# A nanobody against the sheet and tail of ThiS

The target is ThiS, a small sulfur carrier protein of thiamine biosynthesis. The site covers a largely hydrophobic stretch of its β-sheet, the neighbouring loops and the C-terminal tail.

Target sequence: MSNQINLQVNGETRNCLSPITLPKLLQQLGFNPRLVAVEYNGEILHNQFWTETQIKNGDRLEVVTIVGGG

Starting nanobody: QVQLQESGGGLVQAGGSLRVSCAASGRTVSNIVMAWFRQAPGKEREFLAAMDTDGDTYYGDSVRGRFTISRDYAKNSVDLQLDGLRPEDTAVYYCAALDLSRSSPSISDLLYWGQGTQVTVSS

Co-folded model of the target and the binder:
């Protein structure tokens, strides 16, 4: 069963349908998951853990993409 | 820690070619995401090309078909072949790396920049 959840992404509120994997969420947000680093709830989350991570309502993401130069 | 050093810039006539290289130290180039940018005076920094850790390549729209990114394992570098150069390609070319294996309190510390190499294309 899919539920709408709200996240903070780079300081802005975004929403998505849960359940969702982090690579899929990144794609929906306009990032290339192969070219980004992610901080999940205050901790850097290495990409080998992304598919196991359950995205929950109220989660906070900081995303750095090499394509944007910053 | 990753350190990046660009080389291969110079003066070239329009229509010519150059190869710029970004040598990495501290990490093998196959273990970090590498990218090339350029910045001309008075302009914003522009993304040119990237290579992910699997070796897949990504290109900016303005340079697709003219520039080719590749890895050189012997030099531990990521190179950008610049073909069909035009005066508007004149810029400082920068290398960047994103080291996803680094532990840091700040995610921005995973991003490294080189010093840049000047490419000048004369008409």
């Amino acid at each position: 069963m899919s539920n709408q959840i709200n996240l903070q992404v780079n300081g802005e509120t975004r929403n998505c349908l849960s359940p969702i994997t982090l690579p899929k969420l990144l794609q929906q947000l306009g990032f290339n998951p192969r070219l980004v680093a992610v901080e999940y709830n205050g901790e850097i989350l290495h990409n080998q853990f992304w598919t196991e991570t359950q995205i929950k309502n109220g989660d906070r993401l900081e995303v750095v993409t090499i394509v944007g130069g910053g | 820690q990753v350190q990046l050093q660009e080389s291969g810039g110079g003066l070239v006539q329009a229509g010519g070619s150059l190869r710029v290289s970004c040598a990495a130290s501290g990490r093998t180039v196959s273990n970090i995401v590498m990218a090339w940018f350029r910045q001309a005076p008075g302009k914003e920094r522009e993304f040119l090309a990237a290579m992910d850790t699997d070796g897949d390549t990504y290109y900016g729209d303005s340079v697709r078909g003219r520039f080719t990114i590749s890895r050189d394992y012997a030099k531990n570098s990521v190179d950008l072949q610049l073909d069909g150069l035009r005066p508007e390609d004149t810029a400082v070319y920068y290398c960047a790396a994103l080291d996803l294996s680094r532990s840091s309190p700040s995610i921005s510390d995973l991003l490294y920049w080189g010093q840049g190499t000047q490419v000048t294309v004369s008409s």

Numbering runs sequentially along each chain, with no antibody scheme. All structures are computed, and each gain or loss in binding reflects a prediction model's assessment of the interface.

At the start, the nanobody's CDR3 lies across the target's sheet, and its CDR2 aspartates pair with the target's Arg34. CDR1 meets Ile66 of the tail, while framework phenylalanines rest against the tail's Val67. Every replacement is in the nanobody, and each mutant is built on the running best and compared with it.

## CDR3 on the sheet

The first mutant combines Tyr58→Met, Leu100→Met, Arg102→Ser and Ile107→Trp, and comes out far behind in the prediction. No reliable pose emerges. Ile107 originally sits against the target's Ala37, Val38, Glu39, Glu62 and Val64, where tryptophan may be too bulky, though the other replacements could share the blame.

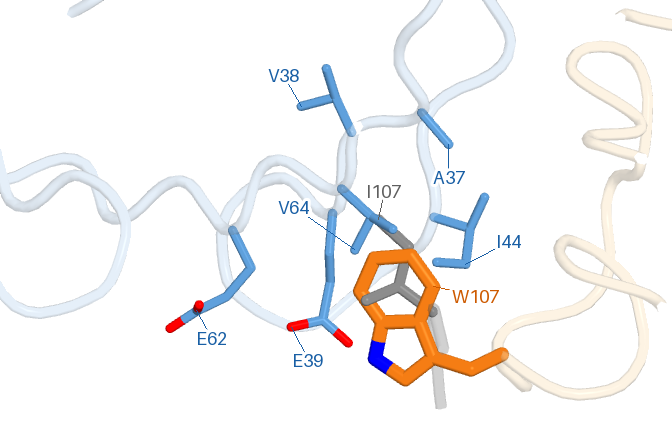
Ile107→Trp near the target's Ala37, Glu39 and Val64, with the old side chain gray, the new one orange and target residues blue. Dashes in these pictures mark polar contacts in a single prediction; the description keeps to bonds found in a majority of the models.

Asp52→Gly, Leu100→Tyr, Ser106→Gly and Leu111→Asn also land far behind. The placement is too uncertain to read new contacts. Glycine cannot keep Asp52's salt bridge to the target's Arg34, and tyrosine may disturb Leu100's seat, which combines packing on the target's Ala37 with a backbone hydrogen bond to its His46.

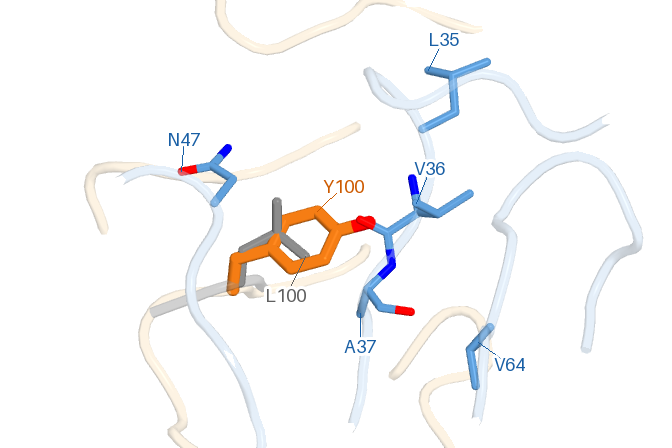
Leu100→Tyr, laid onto the earlier pose, near the target's Val36, Ala37 and Asn47.

With Ser106→Arg and Ile107→Val, the mutant comes out ahead in the prediction and becomes the running best. Val107 keeps isoleucine's partners on the sheet and adds a backbone hydrogen bond to the target's Glu39, perhaps because a shorter side chain lets the loop settle closer. Arg106 brings a positive charge near that glutamate, though it only grazes it here.

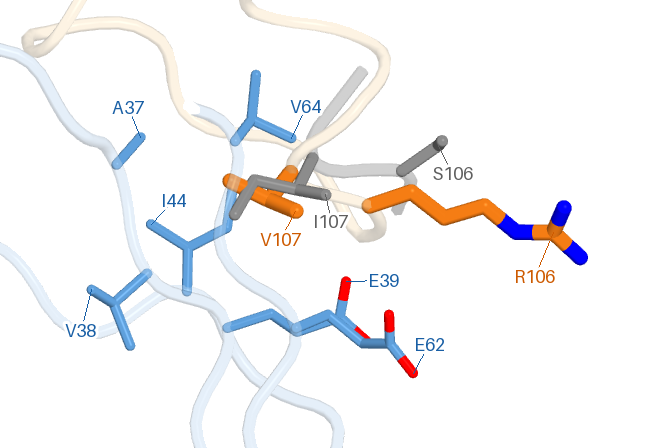
Ile107→Val and Ser106→Arg beside the target's Glu39, Ile44 and Val64.

Leu100→Phe, Ser104→Arg, Val107→Thr and Leu111→Val together fall far behind, leaving no dependable pose. Threonine has valine's shape but would put a hydroxyl against the target's nonpolar Ala37 and Val64. Shortening Leu111, which now rests on that same Val64, may add to the cost.

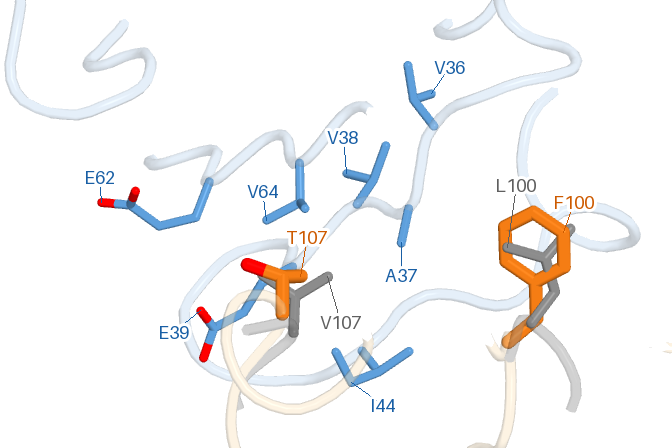
Val107→Thr and Leu100→Phe with the target's Val36, Ala37, Glu39 and Val64.

## The tail and the edges of the site

The prediction puts Ala96→Arg with Pro105→Gly ahead, and both are carried forward. Alanine only packs against the target's Ile66, whereas arginine also hydrogen-bonds to the backbone of Ile66 and Gly68. A long donor suits a glycine-rich tail with exposed carbonyls. Gly105 makes little contact but may relax the loop. The nanobody's Ser103 and Leu111 gain packing on the target's His46 and Ile66 respectively, while framework contacts with its Gly69 disappear.

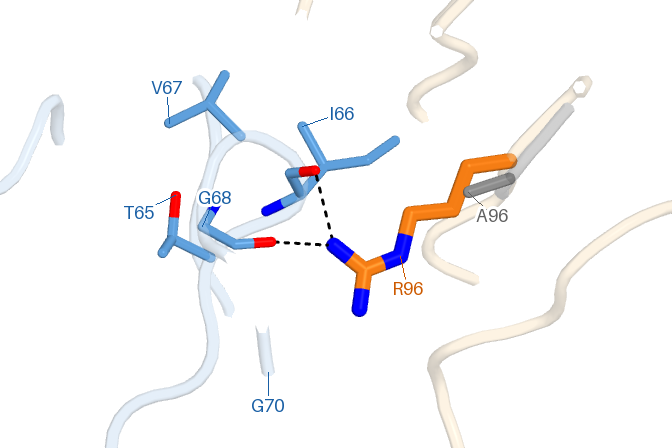
Ala96→Arg alongside the target's Ile66, Val67 and Gly68.

Asp56→Glu and Ser104→Asp come out about level, and the running best stands. Position 56, initially paired with the target's Arg34, now has no steady partner with either acid. Position 104 only brushes the target's Ile44 before and after.

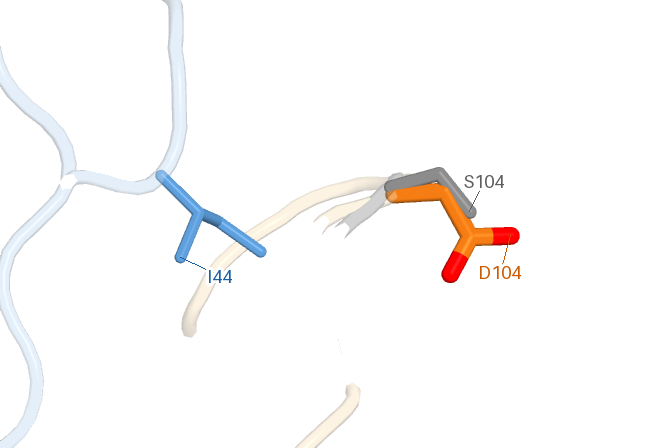
Ser104→Asp near the target's Ile44.

A mutant carrying Thr28→Ser, Ile32→Leu, Asp56→Glu and Ser101→Gly moves ahead in the prediction, making it the running best. The contacts do not explain why. Positions 28, 32 and 56 have no lasting partner, position 101 still only skims the target's His46, and Leu111 loses its packing on the target's Ile66. An effect on loop shape is possible.

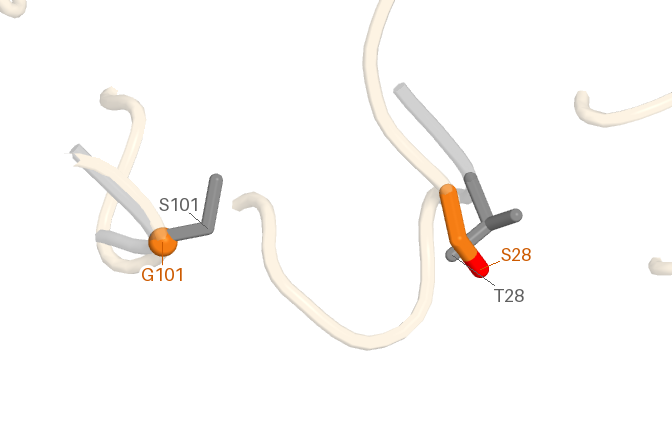
Ser101→Gly and Thr28→Ser, with no target residue close enough to draw.

## The surface from Ala37 to Ile66

Leu98→Val with Leu100→Ile comes out far behind. Leu98 bridges the target's Val36, Ala37 and Ile66, but valine reaches only Ile66. Ile100 loses both the packing on the target's Ala37 and the backbone bond to its His46, and the nanobody's Thr53 loses a hydrogen bond to the target's Arg34. Both new residues are hydrophobic, so leucine's reach and branching probably matter.

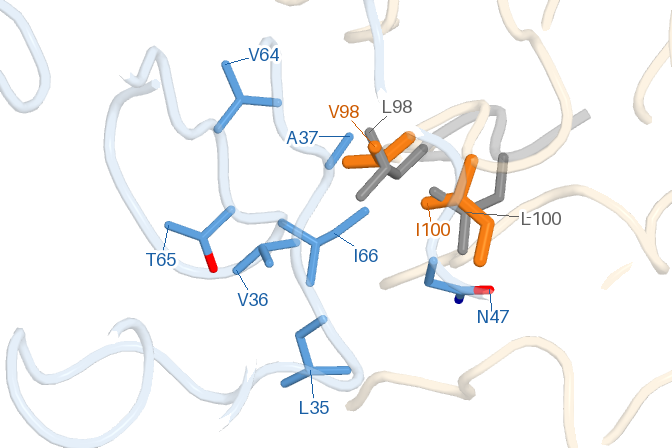
Leu98→Val and Leu100→Ile facing the target's Val36, Ala37 and Ile66.

Leu100→Phe and Arg102→Tyr likewise trail far behind in the prediction. Phe100 keeps leucine's contacts and adds the target's Val36, Tyr102 remains peripheral, and Leu111 regains the target's Ile66. Thr53 again loses its bond to the target's Arg34, but the contacts hardly account for so large a drop.

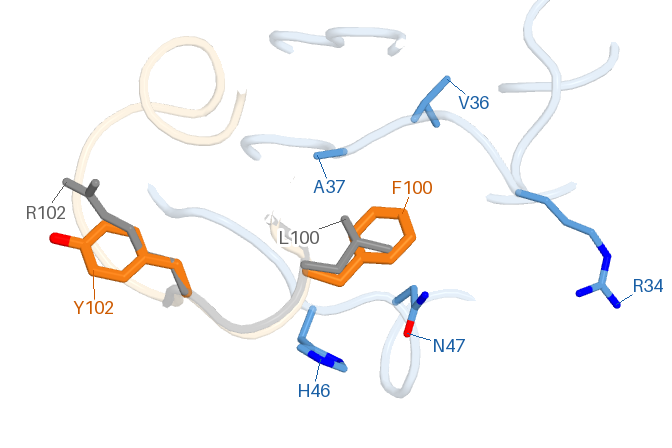
Leu100→Phe and Arg102→Tyr near the target's Val36, Ala37 and His46.

Asn31→Asp, Arg96→Ala, Ser103→Pro and Val107→Ile put the mutant far behind. Ala96 cannot hydrogen-bond to the tail as arginine does, and Pro103 slips off the target's His46. Ile107 keeps its packing but lacks the backbone bond to the target's Glu39. Also lost are a salt bridge that Arg106 by now makes to Glu39, and Thr53's bond to the target's Arg34. Position 31 has no steady contact either way.

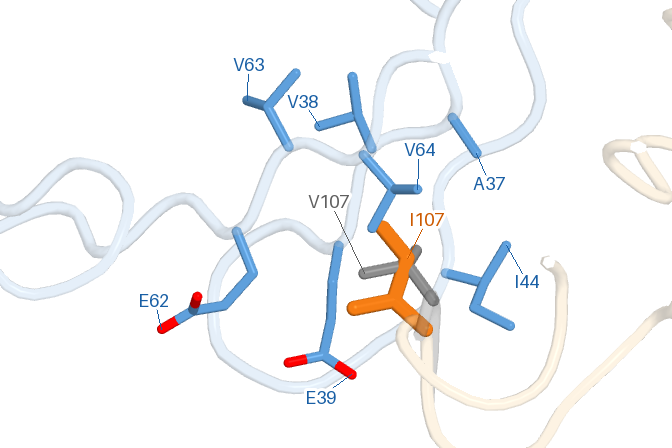
Val107→Ile against the target's Ala37, Glu39 and Val64.

For Arg96→Thr with Ala97→Ile, the prediction is again far behind the running best. Thr96 still packs on the target's Ile66 but loses the hydrogen bonds to the tail, while position 97 stays marginal. Arginine's polar reach therefore seems to matter, although the larger Ile97 could also distort the loop's base.

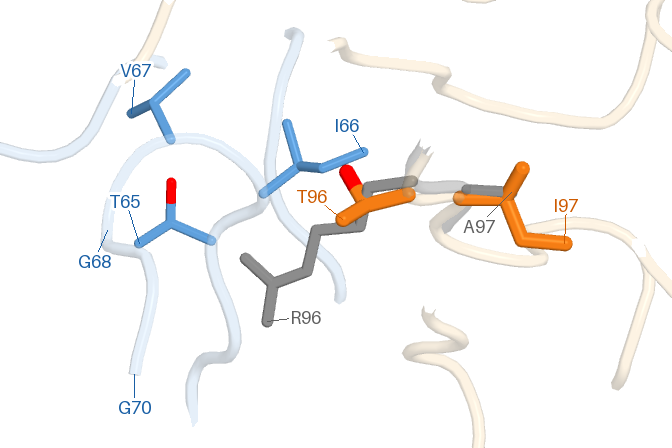
Arg96→Thr and Ala97→Ile near the target's Ile66 and Gly68.

## The polar rim and the packing beside it

Val33→Pro, Thr53→Arg, Ser103→Pro and Arg106→Ser come out behind. Pro33 gives up valine's packing on the target's Leu35 and Ile66. Arg53 loses the bond to the target's Arg34, a like charge, and Ser106 loses the salt bridge to its Glu39. Both Ser103's packing and Leu100's backbone bond at the target's His46 vanish, and a new contact from Val107 to the target's Ile44 evidently does not compensate.

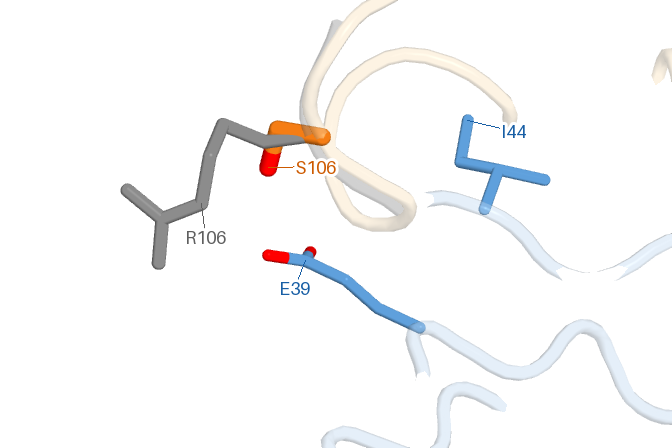
Arg106→Ser beside the target's Glu39 and Ile44.

The pair Ala35→Ser and Ser103→Pro also falls behind. Ser35 trades packing on the target's Ile66 for a hydrogen bond to its backbone, and Arg96 gains one to the backbone of the target's Thr65. However, Pro103 hardly meets the target's His46, and the bonds from Leu100 to His46 and Thr53 to the target's Arg34 are lost. Proline may stiffen the loop unfavourably.

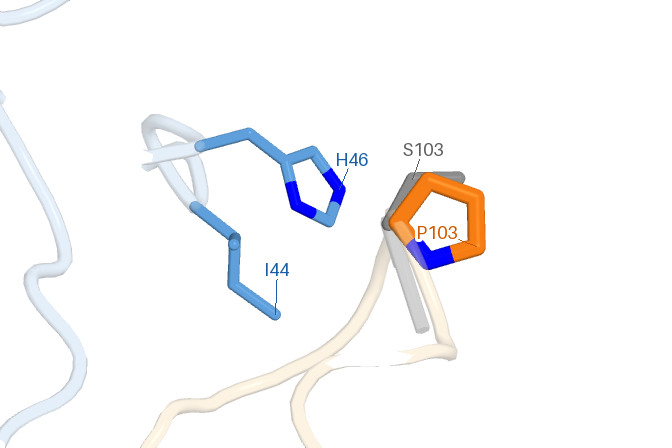
Ser103→Pro near the target's Ile44 and His46.

Val33→Pro, Ala35→Arg, Asp52→Lys and Leu111→Tyr come out far behind in the prediction, without a trustworthy pose. Lysine would set a positive charge against the target's Arg34, where aspartate forms a salt bridge. Arg35 and Tyr111 may also crowd the target's Ile66 and Val64.

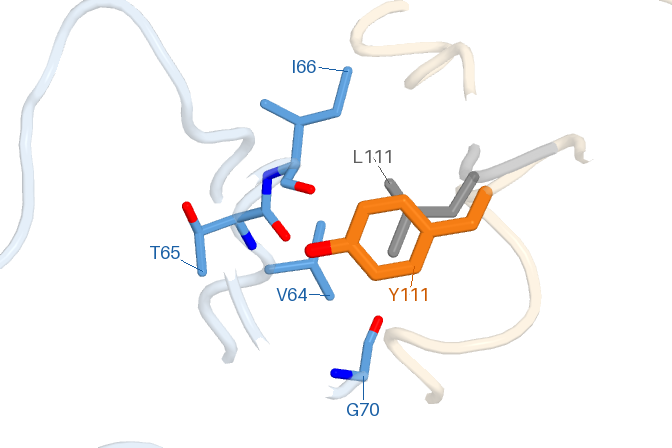
Leu111→Tyr, laid onto the earlier pose, near the target's Val64 and Ile66.

## The hydrophobic centre

Leu98→Gly and Leu110→Phe leave the mutant far behind. Glycine removes the side chain spanning the target's Val36, Ala37 and Ile66, and Phe110 only grazes the target's Ile44, on which leucine packs. The backbone bond to the target's His46 shifts from Leu100 to Gly101, and the nanobody's Ala35 and Asp52 lose packing. New contacts from Leu100 and Val107 suggest a loop rearranging around the gap.

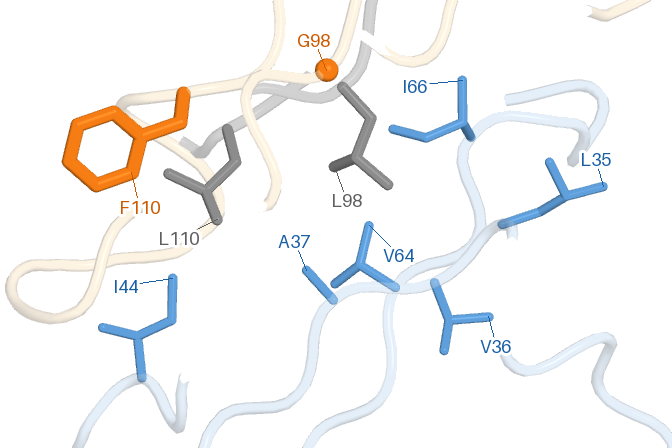
Leu98→Gly and Leu110→Phe with the target's Val36, Ala37, Ile44 and Ile66.

Far behind, too, is the mutant with Asp52→Pro, Leu98→Tyr, Ser103→Ala and Leu111→Ala. Its pose is uncertain. Tyrosine may overfill the space that valine and glycine underfill at position 98, but the mutant also removes the acid facing the target's Arg34 and trims the side chain on its Val64.

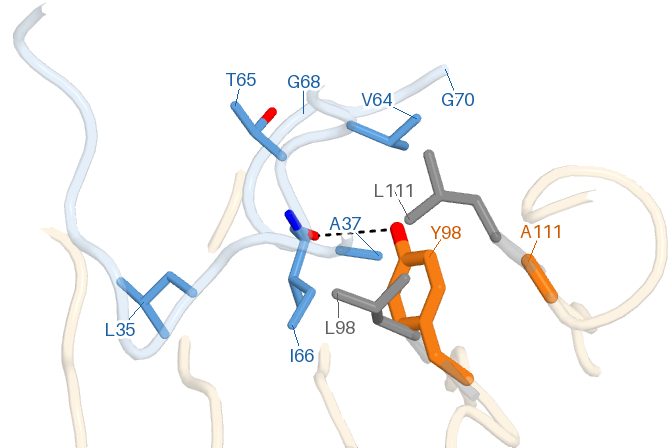
Leu98→Tyr and Leu111→Ala near the target's Ala37, Val64 and Ile66.

Val33→Gly, Arg96→Lys, Gly105→Phe and Leu110→Pro come out far behind, with no settled placement. Lysine keeps the charge but lacks arginine's broad array of donors for the tail. Gly33 and Pro110 would reduce packing on the target's Leu35, Ile66 and Ile44, so no single cause can be assigned.

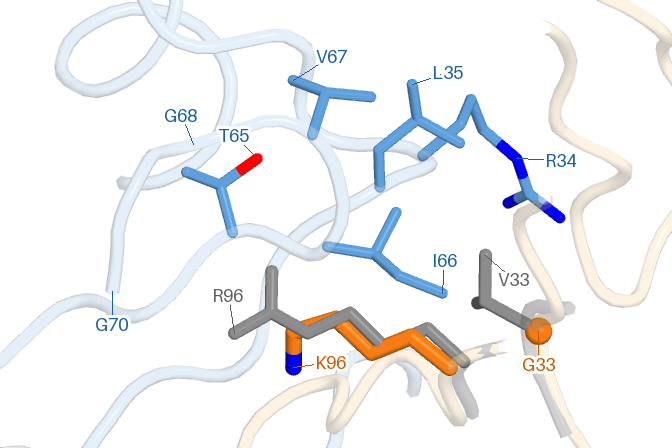
Arg96→Lys and Val33→Gly, laid onto the earlier pose, near the target's Leu35, Ile66 and Gly68.

The prediction places Ala35→Val, Ser103→Gln, Arg106→Val and Leu111→Trp far behind and offers no firm pose. Val106 cannot form a salt bridge with the target's Glu39, and larger residues at 35 and 111 may not fit against its Ile66 and Val64.

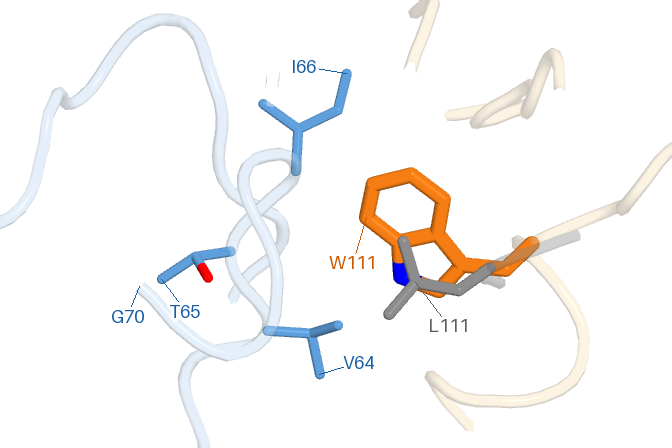
Leu111→Trp near the target's Val64, Thr65 and Ile66.

## The whole interface

The overall best carries Thr28→Ser, Ile32→Leu, Asp56→Glu, Ala96→Arg, Ser101→Gly, Pro105→Gly, Ser106→Arg and Ile107→Val. It comes out far ahead of the start in the prediction, with a confidently modelled interface.

Final nanobody: QVQLQESGGGLVQAGGSLRVSCAASGRSVSNLVMAWFRQAPGKEREFLAAMDTDGETYYGDSVRGRFTISRDYAKNSVDLQLDGLRPEDTAVYYCRALDLGRSSGRVSDLLYWGQGTQVTVSS

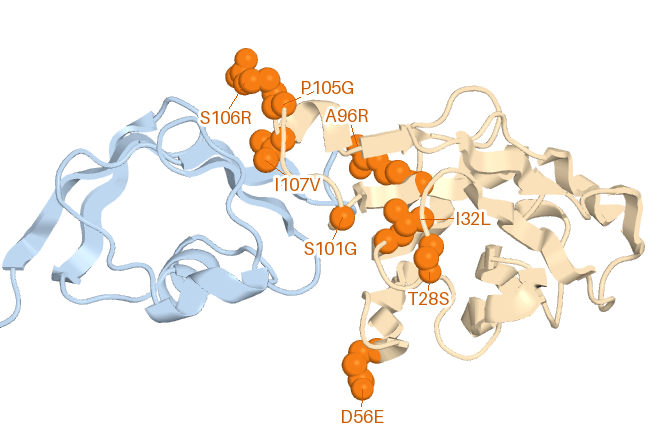
The final complex, with the target pale blue, the nanobody pale orange and the side chains that differ from the start as orange spheres.

Because replacements always come in groups, the preferences at single positions are inferences. The predictions favor moderately sized aliphatic side chains over the target's hydrophobic centre: Leu98 and Leu100 around its Ala37, Val107 on its sheet, Leu110 on its Ile44 and Leu111 on its Val64. The tail suits the nanobody's compact Val33 and Ala35 against Ile66, its Phe37 and Phe47 against Val67, and an arginine at 96 to hydrogen-bond to the backbone.

At the rim, the predictions favor complementary polar groups: Asp52, Asp54 and Thr53 for the target's Arg34, and Arg106 for its Glu39. They also favor a CDR3 shape that keeps the backbone bonds to the target's Glu39 and His46. They argue against aromatic or shortened side chains in place of the contacting leucines, proline at 103, positive charge facing the target's Arg34, and giving up arginine at 96.